Side-chain changes in a minibinder against ubiquitin-conjugating enzyme E2 13

The target, ubiquitin-conjugating enzyme E2 13: MNSQACLLLQKQLKDLCKHPVDGFSAGLVDEKNIFEWSVTIIGPPDTLYEGGFFYAIMSFPQNYPNSPPTVRFTSDIWHPNVYPDGRVCISILHPPGDDPSGYELASERWTPVHTVESIMLSIISMLSGPNDESPANVEAAKEWREKRDEFKKKVSRCVRKSQEMF

The starting design, a 79-residue minibinder: SREAREARALIRRVMLIIASDPEAERRLGLALLRELRDSPGVREENREAVEEVIELMRRRDYKAALRRAREVARELAAQ

Predicted complex (target, then binder):
């Protein structure tokens, strides 16, 4: 076990409990495993996702914070920057190194300064403003650009499904 | 207004608690709901709705509590 990663994540969890952040809630999938977090995002106001409850799992590598976590939605969500299997694709979650796609500046990729809070705020920002230039879901990106009404219908279904889980 | 914005933030925090781990954070959820009920950002006609959410939380009827909280959130957004 990497004691640096464990101590850092324990501190971040404690900090989030003491100082909750508007827009998401975070906890552990299993309290014996600090490397697997359960997060809940409420769809931001004034977005297509408003009022939805989207669940995701953050999985941290043993060498955290040298490498980024992965974030995977377990709720259905339709978004250009979310792969069909739920994985979130934003630049700060991209490991350091050359990007063969050429779409990302090295300064926009993962650095060890990022925390659970900053990652989740970036994901919430992603819901407010999709980046269709480097899509993880090509079909969603195409609808966002060219068929906004179709995109809105699919997002609306995701929001309703997220609410029906209750 | 500032008060309306703060009330909308409070109900969103409550909804997150209910959607994530309402039993573990029940005391906090109830405290936030009481703060919301007493908030100047909540009109008198909406205070009864907040009281209903409080009661549902006390009874641990979290599905109904979340449904009712969503109605409150929509009413606050319409102000």
């Amino acid at each position: 076990m990497n004691s640096q990663a464990c101590l850092l994540l324990q501190k971040q969890l404690k900090d989030l409990c003491k100082h909750p952040v508007d827009g998401f809630s975070a906890g552990l999938v299993d309290e014996k495993n600090i490397f697997e977090w359960s997060v809940t995002i409420i769809g931001p106001p004034d977005t297509l996702y408003e009022g939805g409850f989207f669940y995701a799992i953050m999985s941290f590598p043993q060498n955290y914070p040298n490498s980024p976590p992965t974030v995977r939605f377990t709720s259905d969500i339709w978004h250009p920057n979310v792969y069909p299997d739920g994985r979130v694709c934003i630049s700060i979650l991209h490991p350091p190194g050359d990007d063969p796609s050429g779409y990302e500046l090295a300064s926009e990729r993962w650095t060890p300064v990022h925390t659970v809070e900053s990652i989740m705020l970036s994901i919430i920002s992603m819901l407010s403003g999709p980046n269709d230039e480097s899509p993880a879901n090509v079909e969603a990106a195409k609808e966002w650009r060219e068929k906004r009404d179709e995109f809105k219908k699919k997002v609306s279904r995701c929001v309703r499904k997220s609410q029906e889980m209750f | 207004s500032r008060e309306a914005r703060e009330a909308r933030a409070l109900i969103r925090r409550v909804m997150l608690i209910i959607a994530s781990d309402p039993e573990a954070e029940r005391r906090l959820g109830l405290a936030l709901l009481r703060e919301l009920r007493d908030s100047p950002g909540v009109r008198e006609e909406n205070r009864e709705a907040v009281e209903e959410v409080i009661e549902l939380m006390r009874r641990r009827d979290y599905k109904a509590a979340l449904r009712r909280a969503r109605e409150v959130a929509r009413e606050l957004a319409a102000q």

The site centred on the target's strands, where Ile42 and Phe53 offered a hydrophobic surface alongside the polar Ser25 and Thr40. Neighbouring loops and the target's C-terminal Gln163 and Phe166 extended it. The binder met this surface with helices 1 and 4.

All structures and effects on binding were computed, not measured. Each mutant was compared with the parent sequence, meaning the best design up to that point.

The first mutant had glutamate in place of Arg70, a helix 4 residue that lay against target Phe53 and Gln163. The predicted interaction was greatly weakened, and no reliable bound arrangement emerged. A carboxylate was probably costly to strip of water beside an aromatic ring.

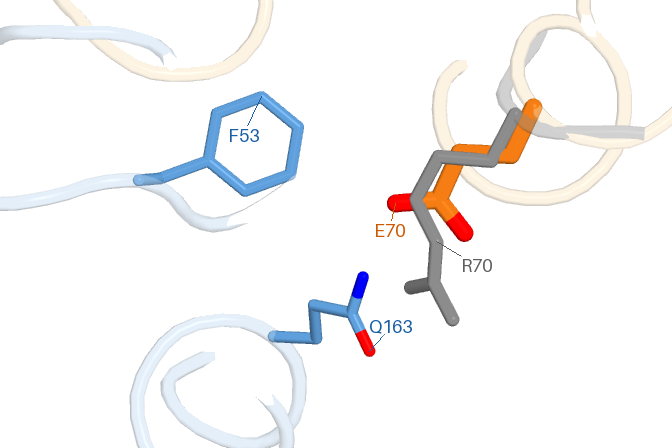
Glutamate (orange) in place of binder Arg70 (gray), with target Phe53 and Gln163 (blue). The close-ups each come from a single predicted structure, whose polar contacts are dashed; the discussion ignores those that don't recur across predictions.

Next came lysine in place of Ala77, which sat on helix 4 without lasting contact with the target. This mutant was predicted to be a stronger binder and became the parent sequence. Lys77 formed a salt bridge with target Glu50, apparently reaching a loop charge that alanine could not use.

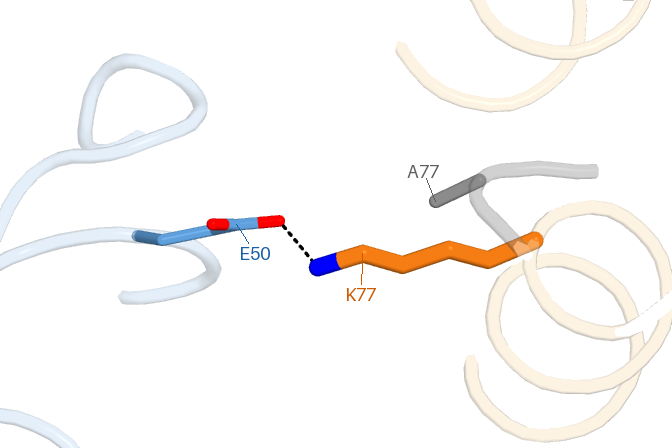
Lysine in place of binder Ala77, with target Glu50.

On helix 1, tyrosine was put in place of Leu16, which rested on target Phe24, Ser25, Thr40 and Ile42. Following this change, the modelled complex was far less stable. It had no well-defined geometry, perhaps because the ring was too bulky for the space over the strands.

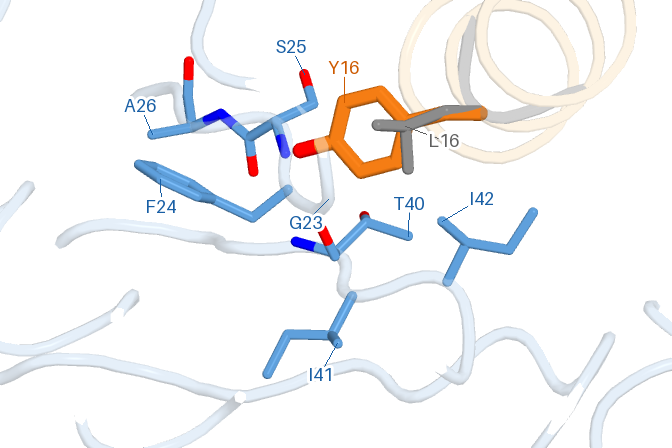
Tyrosine in place of binder Leu16, overlaid on the parent's pose, with target Phe24, Ser25, Thr40 and Ile42.

Serine in place of Leu66 altered a helix 4 residue that touched target Phe53. The computed interaction was much weakened, and the binder could not be placed with confidence. A small polar side chain presumably left the aromatic ring poorly covered.

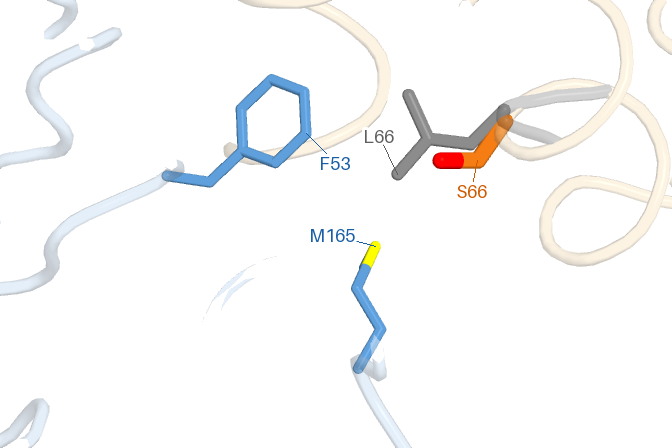
Serine in place of binder Leu66, overlaid on the parent's pose, with target Phe53 and Met165.

Methionine in place of Leu16 returned to the contact with target Phe24, Ser25, Thr40 and Ile42. This mutant was expected to bind far more weakly than the parent sequence. No dependable complex appeared, suggesting that hydrophobicity was insufficient without leucine's branched shape.

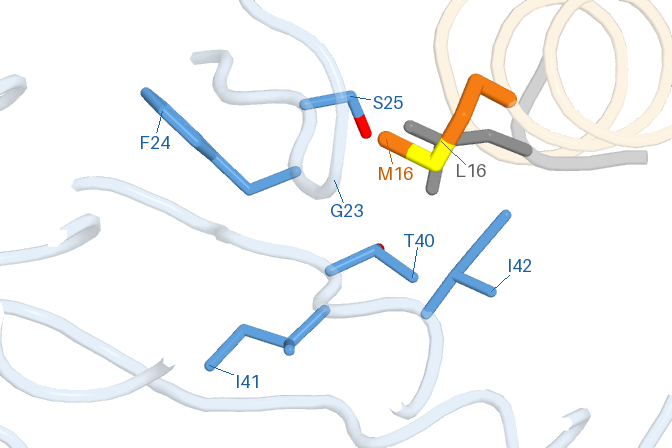
Methionine in place of binder Leu16, with target Phe24, Ser25, Thr40 and Ile42.

Leucine was then put in place of Arg70, which in this parent sequence touched target Phe53 and Gln163 and hydrogen-bonded to the latter. The predicted complex was far more stable, and the change was carried forward with Lys77. Leu70 kept both neighbours without the hydrogen bond, so compact nonpolar packing probably suited this spot better than a flexible, charged group.

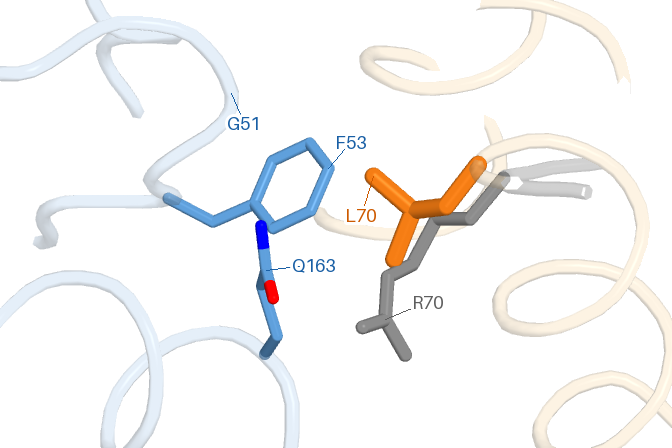
Leucine in place of binder Arg70, with target Gly51, Phe53 and Gln163.

Another mutant had isoleucine in place of Lys77, the salt-bridge partner of target Glu50. Its modelled interaction was sharply weakened, with no trustworthy placement. Isoleucine could not pair with the charge, although that alone hardly explained so large an effect, since the starting design had also lacked the bridge.

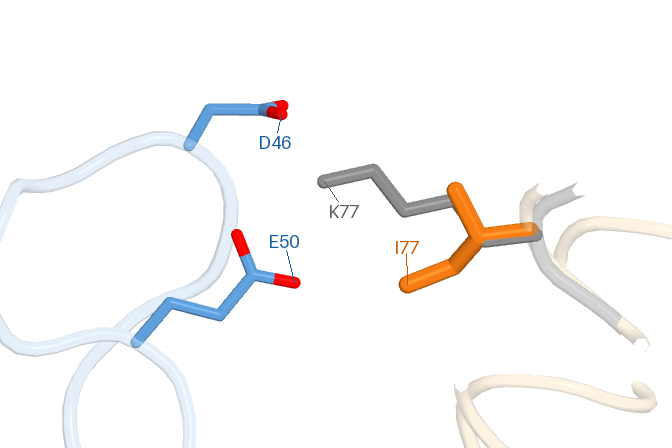
Isoleucine in place of binder Lys77, overlaid on the parent's pose, with target Asp46 and Glu50.

Valine was tried in place of Ser20, a helix 1 residue that hydrogen-bonded to target Ser25 and touched Thr40. The mutant was predicted to be a much weaker binder, and its position on the target was uncertain. Losing the hydroxyl, adding bulk, or both may have been responsible.

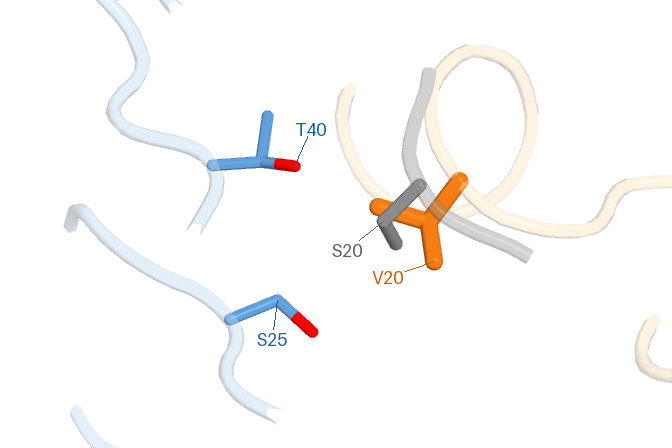
Valine in place of binder Ser20, with target Ser25 and Thr40.

Histidine in place of Leu70 changed the side chain lying against target Phe53 and Gln163. The computed complex was far less stable. His70 kept those neighbours, touched target Gly51, and hydrogen-bonded to both the Gly51 backbone and Gln163. The new bonds probably did not repay the cost of burying a polar ring.

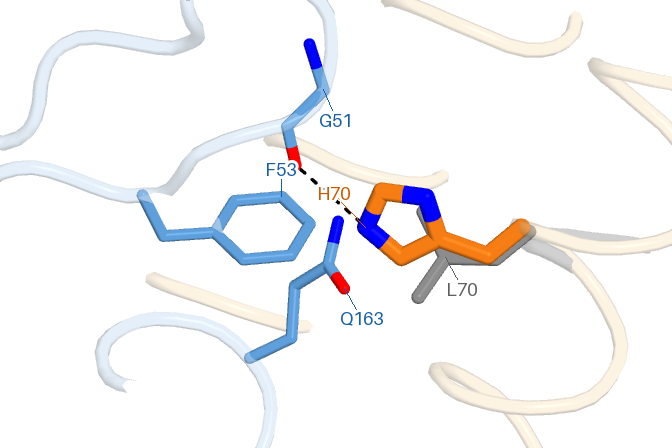
Histidine in place of binder Leu70, with target Gly51, Phe53 and Gln163.

Arginine was put in place of Lys77, which paired with target Glu50. In this mutant the predicted interaction was weakened. Arg77 retained the salt bridge, and binder Arg12 gained one with target Asp22, so the contacts did not explain the decline.

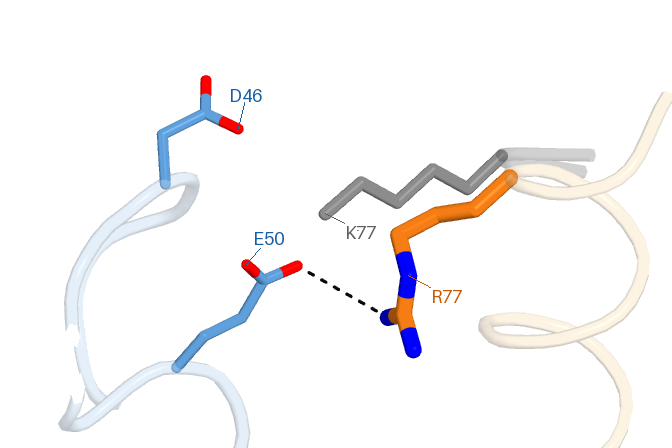
Arginine in place of binder Lys77, with target Asp46 and Glu50.

Isoleucine in place of Leu16 substituted an isomer for the residue covering target Phe24, Ser25, Thr40 and Ile42. The mutant was modelled as a far weaker binder. Ile16 touched the same residues, so the cause was not evident from the contacts. Moving the branch nearer the backbone may have spoiled a close fit.

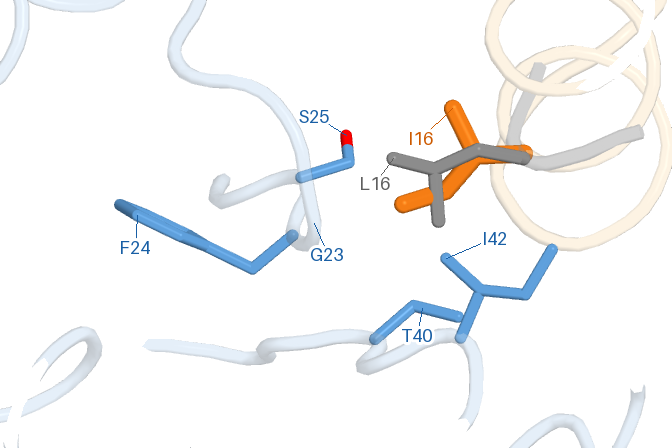
Isoleucine in place of binder Leu16, with target Phe24, Ser25, Thr40 and Ile42.

Leucine was tried in place of Ala19 on helix 1, which touched target Phe53 and made a backbone hydrogen bond to Tyr55. The complex was expected to be much less stable. Leu19 contacted target Thr40, Ile42, Phe53 and Phe166, but the hydrogen bond was gone. Elsewhere, binder Arg12 gained a salt bridge with target Asp22, and binder Lys77 settled against target Glu50. The larger side chain may have shifted the helix from its seat despite these added contacts.

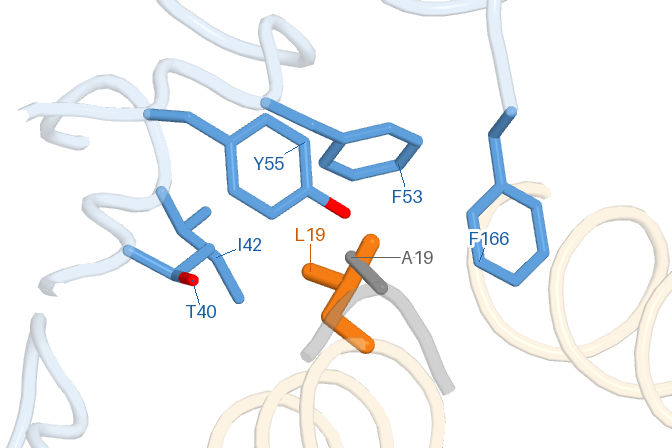
Leucine in place of binder Ala19, with target Thr40, Ile42, Phe53, Tyr55 and Phe166.

Tryptophan was put in place of Leu66, which now touched both Phe53 and Phe166 of the target. The predicted interaction was severely weakened, leaving no clear binding mode. The indole was probably too large to fit beside those rings.

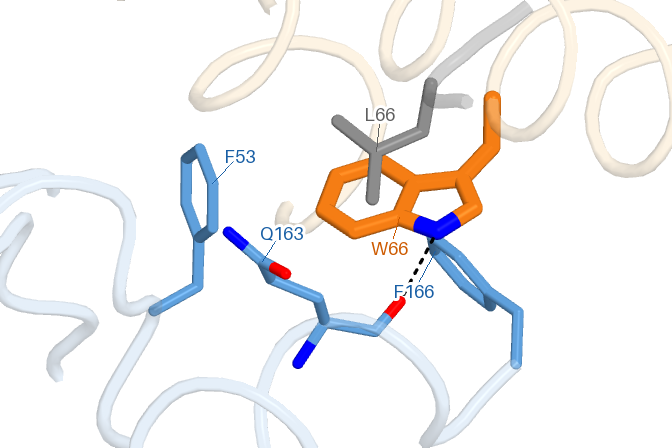
Tryptophan in place of binder Leu66, with target Phe53, Gln163 and Phe166.

Lysine in place of Met15 changed a helix 1 residue lying across target Ile42 and Phe53. This mutant was computed to bind far more weakly and had no reliable docked structure. The likely problem was a charge set against a hydrophobic surface.

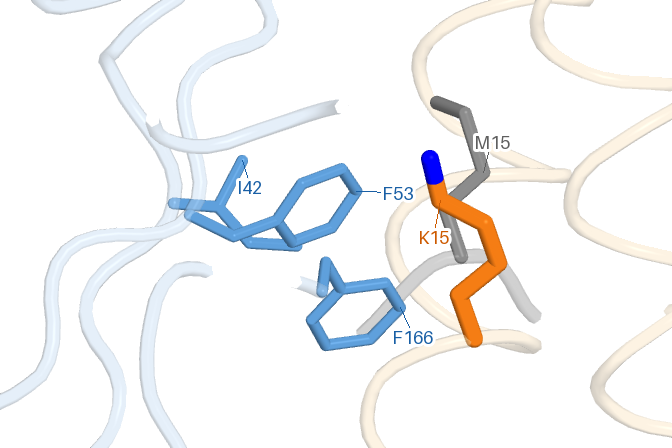
Lysine in place of binder Met15, with target Ile42, Phe53 and Phe166.

Aspartate was tried in place of Ser20, the hydrogen-bond partner of target Ser25 and neighbour of Thr40. Following the change, the modelled complex was far less stable and its geometry was unresolved. Taken with valine, this suggested a need for a small, neutral hydroxyl group.

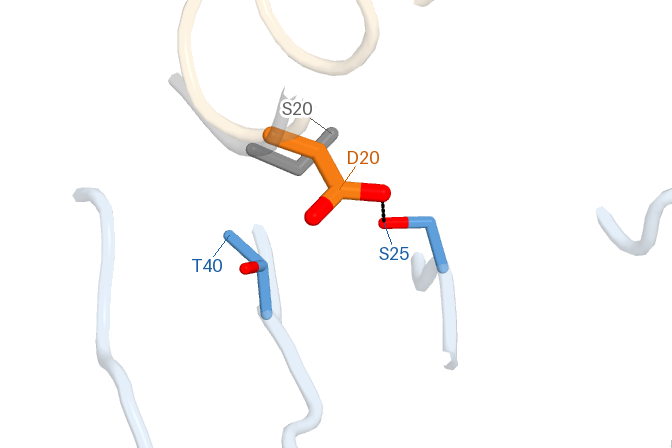
Aspartate in place of binder Ser20, with target Ser25 and Thr40.

Leucine in place of Met15 revisited the contact with target Ile42 and Phe53. The predicted interaction was greatly weakened, without a convincing bound structure. Since neither lysine nor leucine served, methionine's combination of unbranched reach and nonpolar character seemed to matter.

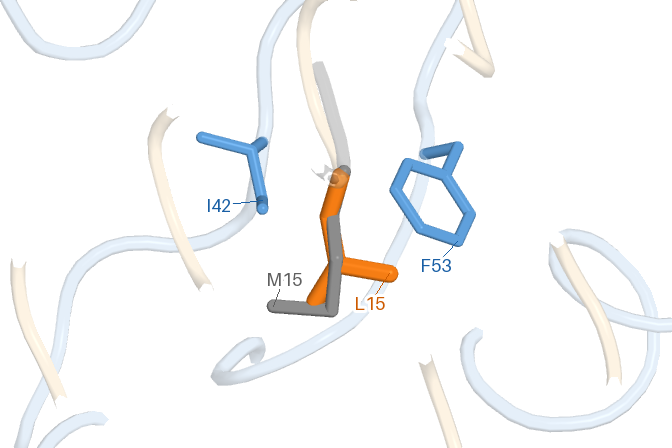
Leucine in place of binder Met15, with target Ile42 and Phe53.

Serine in place of Leu66 was tried again, now in the parent sequence carrying Leu70, where Leu66 met target Phe53 and Phe166. The mutant was predicted to be a far weaker binder and again lacked a settled placement. The nearby Leu70 apparently could not make up for the lost packing.

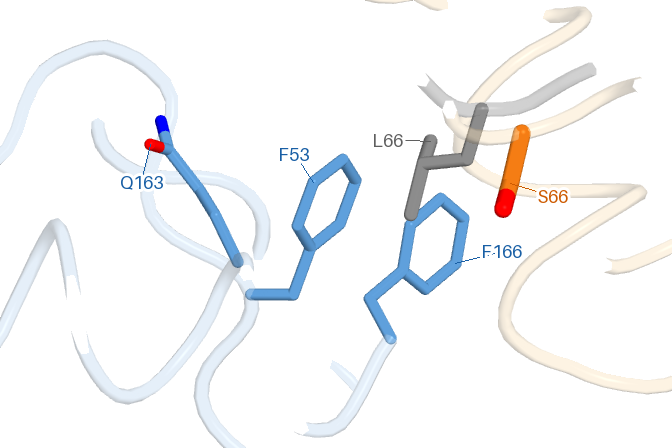
Serine in place of binder Leu66, with target Phe53, Gln163 and Phe166.

Glutamate was put in place of Leu70, which rested against target Phe53 and Gln163. The computed complex was much less stable, with no credible arrangement. As when glutamate replaced arginine, a negative charge seemed poorly suited to this aromatic neighbourhood.

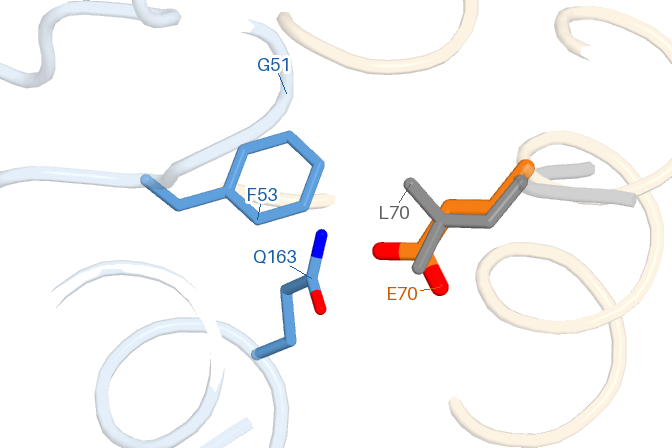
Glutamate in place of binder Leu70, with target Gly51, Phe53 and Gln163.

The best design overall carried leucine in place of Arg70 and lysine in place of Ala77. It was predicted to bind far better than the starting design, through a confidently modelled interface.

Its sequence was: SREAREARALIRRVMLIIASDPEAERRLGLALLRELRDSPGVREENREAVEEVIELMRRRDYKAALRRALEVARELKAQ

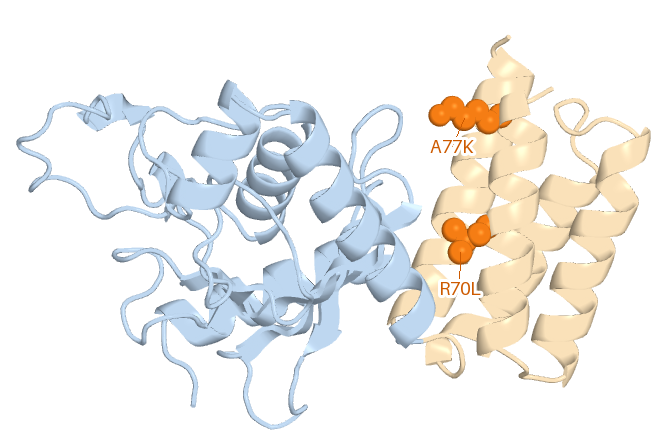
The whole complex, with the target pale blue, the binder pale orange, and binder Leu70 and Lys77 as orange spheres.

The predictions favored closely fitted nonpolar side chains over the target's strands. On binder helix 1, that meant methionine at position 15 against target Ile42 and Phe53, leucine at 16 over target Phe24, Ser25, Thr40 and Ile42, and a small alanine at 19. On helix 4, it meant leucines at 66 and 70 around target Phe53, reaching Phe166 and Gln163 respectively. The favored polar side chains had specific partners: serine at 20 for target Ser25, and lysine at 77, in preference to arginine, for target Glu50.

The changes to avoid, by the same predictions, were charged or polar groups at binder positions 15, 66 and 70, extra bulk at 16, 19, 20 and 66, and loss of the charge at 77. Even conservative hydrophobic exchanges at 15 and 16 were disfavored, and additional contacts were no guarantee of better predicted binding.